Student: The target is the large ribosomal subunit protein bL21 from Bacteroidota: MFAIVELGGKQFKITEGKKLYIDRLNAELESILEVDKVYLIANDEGVKVGKPIVEGAKVTIKVLEHLKGPKVTVFKKKRRKGYRVKKGFRPYLTKVEVLNIKA

The starting design is a 75-residue minibinder: DYEEVFELLFRTLAKAIKKSAPSGKGEVVESYIKKIVRKINSAEESAEEGDEEEVEELIDAATALMQKMQELLSQ

Here is the predicted structure of the unmutated complex.
Amino acid sequence: MFAIVELGGKQFKITEGKKLYIDRLNAELESILEVDKVYLIANDEGVKVGKPIVEGAKVTIKVLEHLKGPKVTVFKKKRRKGYRVKKGFRPYLTKVEVLNIKA
Amino acid sequence: DYEEVFELLFRTLAKAIKKSAPSGKGEVVESYIKKIVRKINSAEESAEEGDEEEVEELIDAATALMQKMQELLSQ
Repeated sequence: MFAIVELGGKQFKITEGKKLYIDRLNAELESILEVDKVYLIANDEGVKVGKPIVEGAKVTIKVLEHLKGPKVTVFKKKRRKGYRVKKGFRPYLTKVEVLNIKA
Repeated sequence: DYEEVFELLFRTLAKAIKKSAPSGKGEVVESYIKKIVRKINSAEESAEEGDEEEVEELIDAATALMQKMQELLSQ
């Protein structure tokens, strides 16, 4: 069984128990949230396709951790001679676990 | 390898589903999507078995179906 959902403005294929990193959510750790945008559910009984949302679908996730992702290095140079500015930033992410996918 | 290709295919399916609601073409799009999902699932199974030729054939078939579906959505 899997579902295709939208989390944090991006689309993901998910299965129950999957842990994934999405753009930071404004939610407390250990919160259980319902996913509102479920586009497709596939299971042993078949494929349910949303129009655009699968009606009666229930997908829940648990917030595990808020973190910064791997450092992305951006080189900024004001002038090649005498000045070098190395800028890094780490995207803000939330780790979630897929608890349940119900069609 | 194939994981990125599969991820792209599923993301493209999601975008097509979102687009299908305002177009009124949900039933036709649904038929294509079911066929595409079957091809992708078979491709994932073939990838686990190491049958790269079968994976490529199934990805090509899924892509062709996806192109036809997108043409219908863009009329």

How does it sit?

Tutor: Read every binding effect here as a prediction, since structures and outcomes alike are computed, not measured. The binder's first two helices lie across a patch made mostly of strands. Helix 1 covers the target's Phe2, Ile4, Tyr39, Leu40 and loop residues Gly50 and Pro52, while helix 2 meets its Val47 and Val49. Binder Lys18, Glu30 and Glu44 form salt bridges with target Glu6, Lys51 and Lys13, respectively. The best design so far is our baseline.

Student: The first trial combines Ala14Gly and Glu57Arg. Ala14, in helix 1, rests on target Gln11 and Tyr39; Glu57, in helix 3, has no lasting contact. Do these mutations weaken binding?

Tutor: No, predicted binding is stronger, and both are kept. Gly14 only grazes target Ile4, Gln11 and Tyr39, and Arg57 stays uninvolved. Losing a methyl may let the helix settle closer, but neither mutation is tested alone.

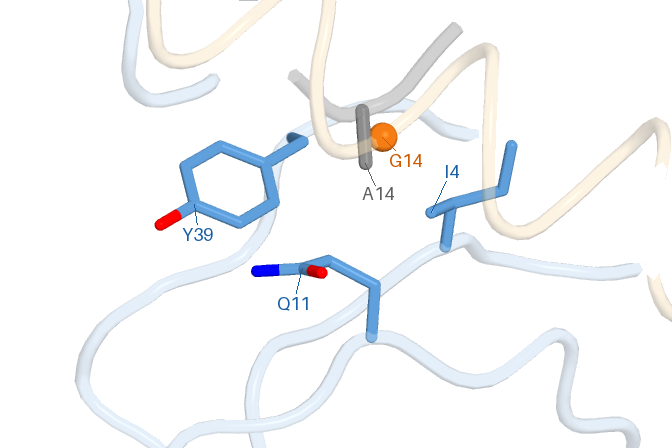
Ala14Gly beside target Ile4, Gln11 and Tyr39, with the old side chain gray, the new orange and target residues blue. The close-ups each come from a single predicted structure, whose polar contacts are dashed; the description keeps to bonds found in a majority of the models.

Student: Next come Lys18Tyr, Glu30Ala, Ile33Ala and Val37Tyr. Lys18 meets target Glu6 and Tyr39, Glu30 its Lys51 and Val49, and Ile33 its Val49; Val37 brushes its Phe2, Leu40 and Val47. How does this variant fare?

Tutor: Far worse in the prediction, with no reliable placement on the target. Removing two salt bridges and trimming a hydrophobic contact could each contribute, as could crowding by Tyr37.

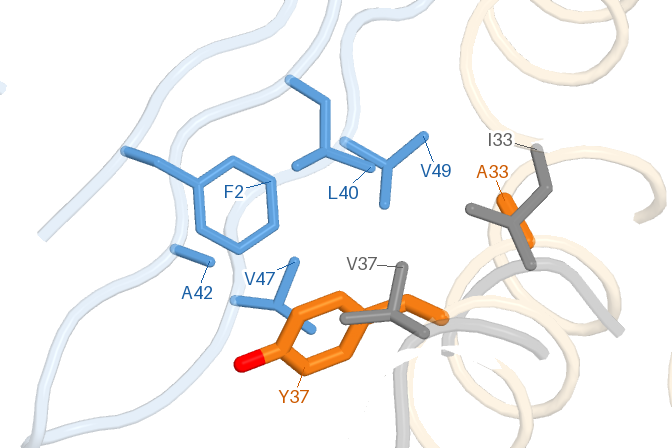
Val37Tyr and Ile33Ala with target Phe2, Leu40, Val47 and Val49.

Student: Phe10, in helix 1, lies against target Phe2, Ile4 and Lys13. Is Phe10Tyr an improvement?

Tutor: Yes, a predicted improvement, and it joins the baseline. Tyr10 keeps the same partners, so the contacts don't explain the gain. Perhaps the ring preserves the packing while its hydroxyl suits the polar surroundings of target Lys13.

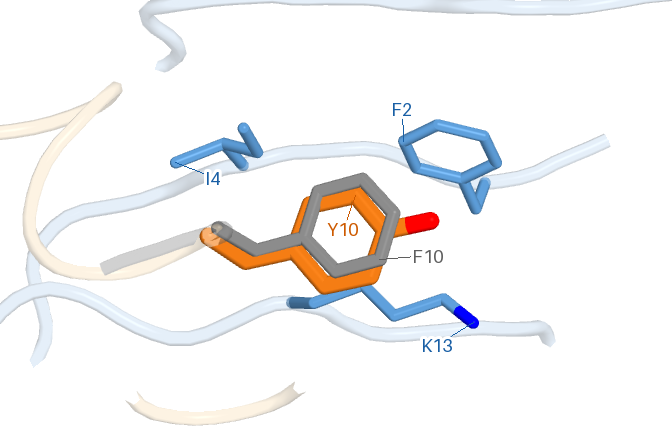
Phe10Tyr with target Phe2, Ile4 and Lys13.

Student: Glu44, in helix 2, pairs with target Lys13. Does Glu44Asp make a weaker binder?

Tutor: Yes, it is predicted to be weaker. The salt bridge disappears, although binder Val37 gains contact with target Val47. Aspartate has the same charge but is one methylene shorter, probably too short to reach.

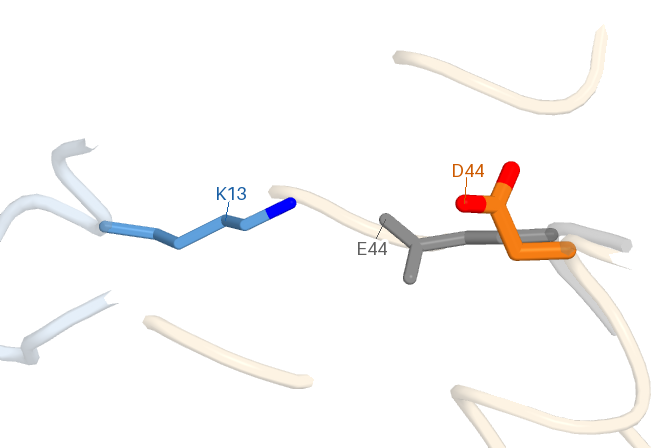
Glu44Asp with target Lys13.

Student: Glu27, in helix 2, just skims target Lys51. How does Glu27Gln compare with the baseline?

Tutor: About equally in the prediction, so Glu27 stays. Gln27 makes no persistent contact, suggesting that this peripheral charge adds little.

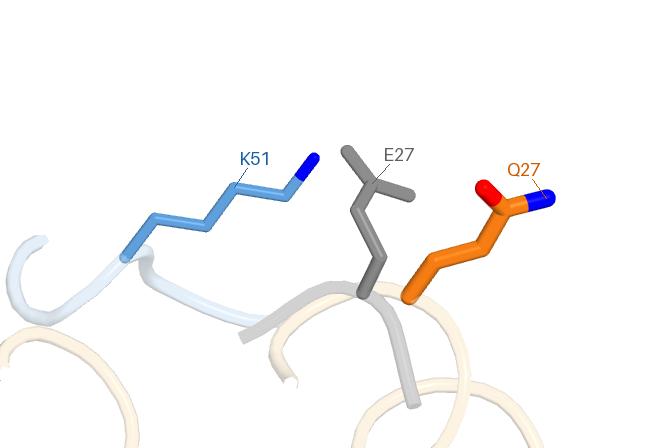
Glu27Gln with target Lys51.

Student: Ile17, in helix 1, nestles among target Tyr39, Leu40, Val49, Gly50 and Pro52. Is Ile17Phe a step forward?

Tutor: No, it's predicted to be a large step backward, with no dependable binding arrangement. Both residues are hydrophobic, so shape is the likely problem: a broad, rigid ring may not fit where branched isoleucine does.

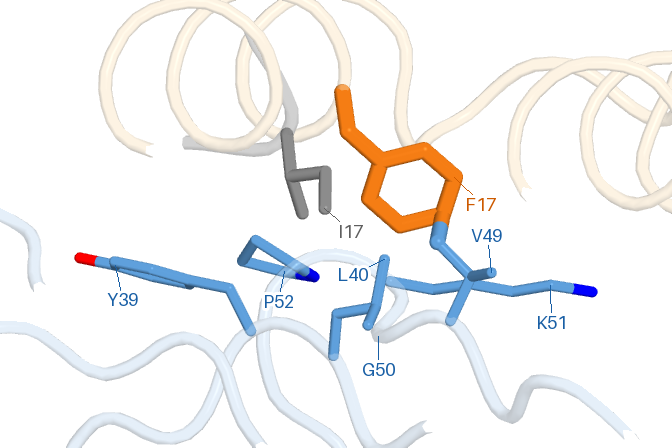
Ile17Phe with target Tyr39, Leu40, Val49, Gly50 and Pro52.

Student: Now take Glu7Met, Tyr10Lys, Lys15Arg and Ile17Phe, all in helix 1. Glu7 holds no contact, Lys15 grazes target Gln11, and Tyr10 and Ile17 occupy the patches just described. Is binding weaker?

Tutor: Yes, predicted binding is far weaker, and the placement is uncertain. Ile17Phe alone is already very costly, so this says little about the other mutations.

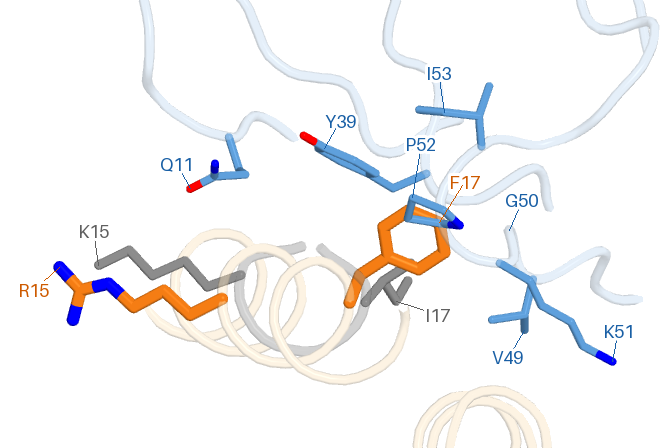
Ile17Phe and Lys15Arg, overlaid on the earlier design's pose, with target Gln11, Tyr39, Val49 and Pro52.

Student: Another trial combines Tyr10Arg, Lys18Glu, Glu27Gln and Ile33Leu. Tyr10 covers target Phe2, Ile4 and Lys13, Lys18 meets its Glu6 and Tyr39, Glu27 skims its Lys51, and Ile33 touches its Val49. How does it do?

Tutor: It is computed to do far worse, without a convincing docked position. Arg10 could repel target Lys13, and Glu18 could repel target Glu6, though their effects can't be separated.

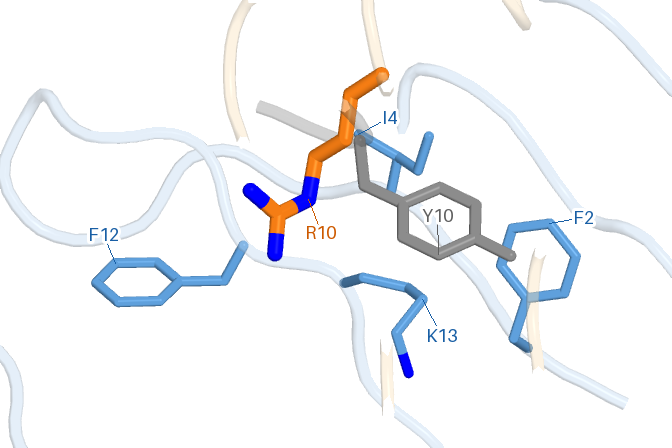
Tyr10Arg with target Phe2, Ile4, Phe12 and Lys13.

Student: What about Ile17Tyr, Ala21Gln, Glu27Tyr and Lys34Val? Ile17 and Ala21 both touch target Pro52, Glu27 is near its Lys51, and Lys34 lies along its Val47 and Val49. Is this an improvement?

Tutor: No, the prediction is much worse and gives no trustworthy pose. Another ring at position 17 is a likely suspect, though added bulk beside the target loop or a shorter residue 34 may also hurt.

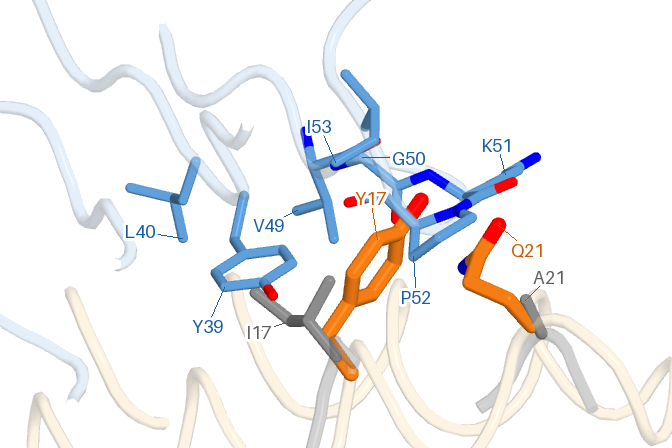
Ile17Tyr and Ala21Gln, overlaid on the earlier design's pose, with target Tyr39, Val49, Lys51 and Pro52.

Student: Then there are Tyr10Leu, Lys15Arg, Lys18Gln and Ile33Tyr. The original residues meet the target at Phe2, Ile4 and Lys13, lightly at Gln11, at Glu6 and Tyr39, and at Val49, respectively. Do the mutations weaken binding?

Tutor: Yes, greatly in the prediction, which leaves the binder's position unresolved. Losing the ring at 10 and the charge at 18 while enlarging residue 33 offers several possible causes.

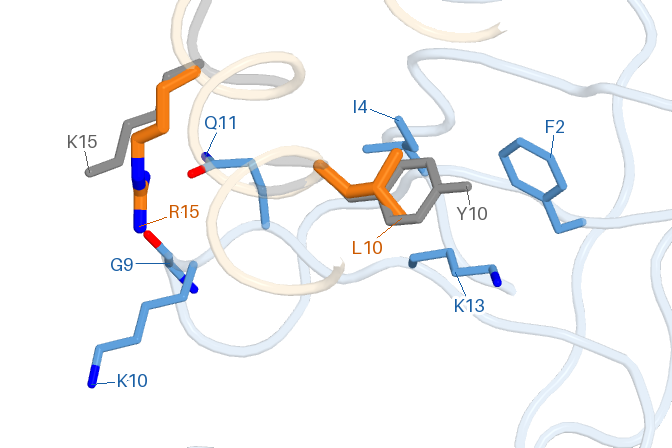
Tyr10Leu and Lys15Arg, overlaid on the earlier design's pose, with target Phe2, Ile4, Gln11 and Lys13.

Student: Lys18 bridges to target Glu6 and leans on its Tyr39. How does Lys18His fare by itself?

Tutor: It is predicted to fare worse. His18 still touches target Tyr39 and hydrogen-bonds to it, but the salt bridge is gone. Shorter and mostly neutral, histidine seems a poor substitute for lysine's long, charged arm.

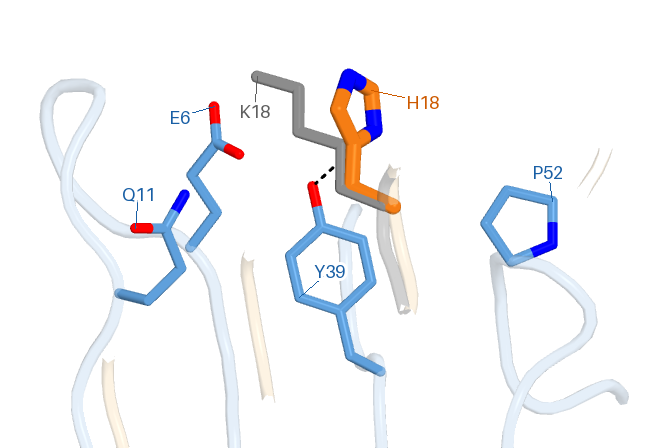
Lys18His with target Glu6, Gln11, Tyr39 and Pro52.

Student: Gly14 makes only glancing contact with target Ile4, Gln11 and Tyr39. Does Gly14Leu improve on the baseline?

Tutor: No, it's a large predicted setback. Leu14 presses against target Gln11 and Tyr39, and binder Val37 gains target Val47. However, binder Arg11, Leu13 and Lys34 lose their contacts with target Gln11, Ile4 and Val49, respectively. Leucine probably acts as a wedge, holding its neighbors away.

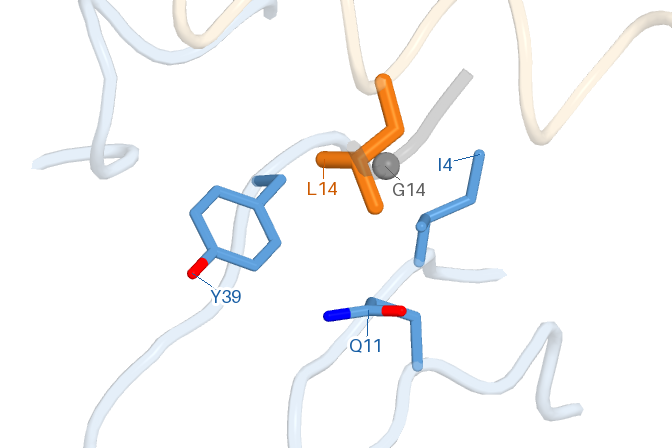
Gly14Leu with target Ile4, Gln11 and Tyr39.

Student: Leu13 rests on target Ile4, and Glu30 meets its Val49 and Lys51. Do Leu13Ile and Glu30Asp together weaken binding?

Tutor: No, predicted binding is about unchanged, and the baseline stands. Ile13 retains target Ile4, while Asp30 retains target Val49 but loses the salt bridge. That bridge may be dispensable, unless Ile13 compensates.

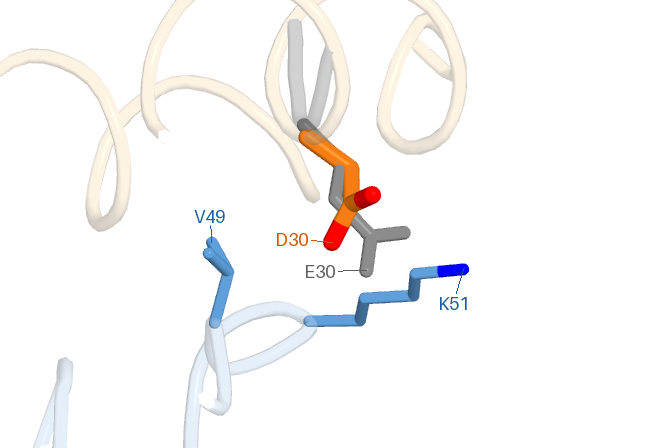
Glu30Asp with target Val49 and Lys51.

Student: Tyr10 spans target Phe2, Ile4 and Lys13. How does Tyr10Gln compare?

Tutor: Far worse, by prediction. Gln10 keeps target Phe2 and Lys13, even hydrogen-bonding to the latter, and binder Val37 picks up target Val47. But residue 10 no longer covers target Ile4, and a polar amide apparently can't replace the ring's broad hydrophobic face.

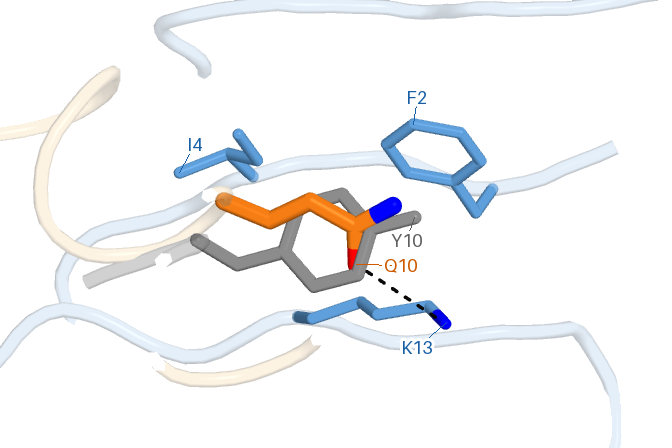
Tyr10Gln with target Phe2, Ile4 and Lys13.

Student: Consider Glu4Met, Ala21Gly, Val28Gln and Asn41Met. Glu4 and Val28 have no regular partners, Ala21 sits against target Pro52, and Asn41, in helix 2, brushes target Phe2. Is this variant an improvement?

Tutor: Yes, a predicted improvement, and all four enter the baseline. Met41 now lies against target Phe2, Gly21 only skims target Pro52, and Met4 and Gln28 remain uninvolved. Flexible, nonpolar methionine suits an aromatic ring, and glycine may give the loop room, but no single mutation can be credited.

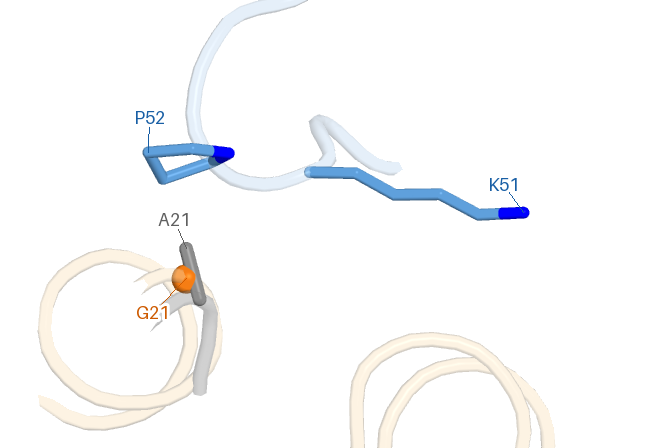
Ala21Gly with target Lys51 and Pro52.

Student: Ile33, in helix 2, contacts target Val49. Does Ile33Val make a weaker binder?

Tutor: No, predicted binding is about the same, so Ile33 stays. Val33 still reaches target Val49, and binder Glu30 adds packing against target Lys51. The smaller branched side chain seems sufficient.

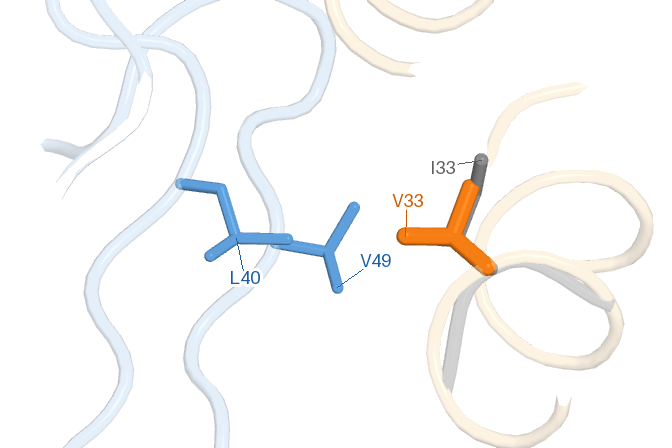
Ile33Val with target Leu40 and Val49.

Student: Which design is best overall?

Tutor: The one carrying Glu4Met, Phe10Tyr, Ala14Gly, Ala21Gly, Val28Gln, Asn41Met and Glu57Arg. It is predicted to bind far better than the start, with a confidently modeled interface.

Its sequence is: DYEMVFELLYRTLGKAIKKSGPSGKGEQVESYIKKIVRKIMSAEESAEEGDEEEVERLIDAATALMQKMQELLSQ

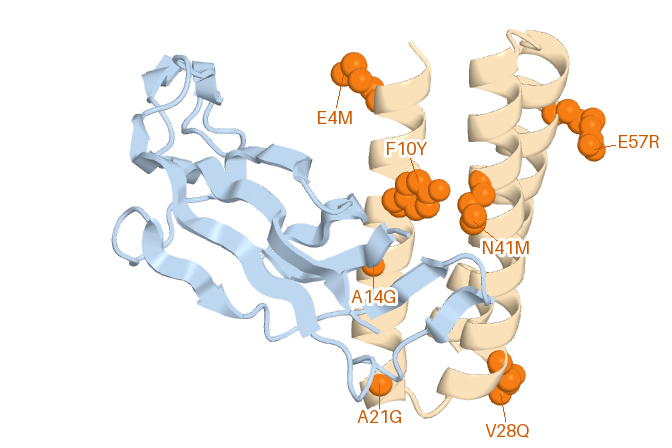
The final complex, with the target pale blue, the binder pale orange and side chains that differ from the start as orange spheres.

Student: So what does this target want from a binder?

Tutor: The predictions favor an aromatic ring at binder position 10, preferably tyrosine, over target Phe2, Ile4 and Lys13, and isoleucine at 17 between target Tyr39, Val49 and the loop. They favor long, charged side chains in Lys18 and Glu44, reaching target Glu6 and Lys13. Branched hydrophobic residues suit binder positions 13 and 33, with some latitude, and the charges at 27 and 30 seem less important. Glycine at 14 and 21 and methionine at 41 belong to the best design, though each arrives with other mutations. The predictions argue against bulk at 14, rings at 17, a polar replacement for the ring at 10, and shortening or neutralizing the salt-bridging residues at 18 and 44.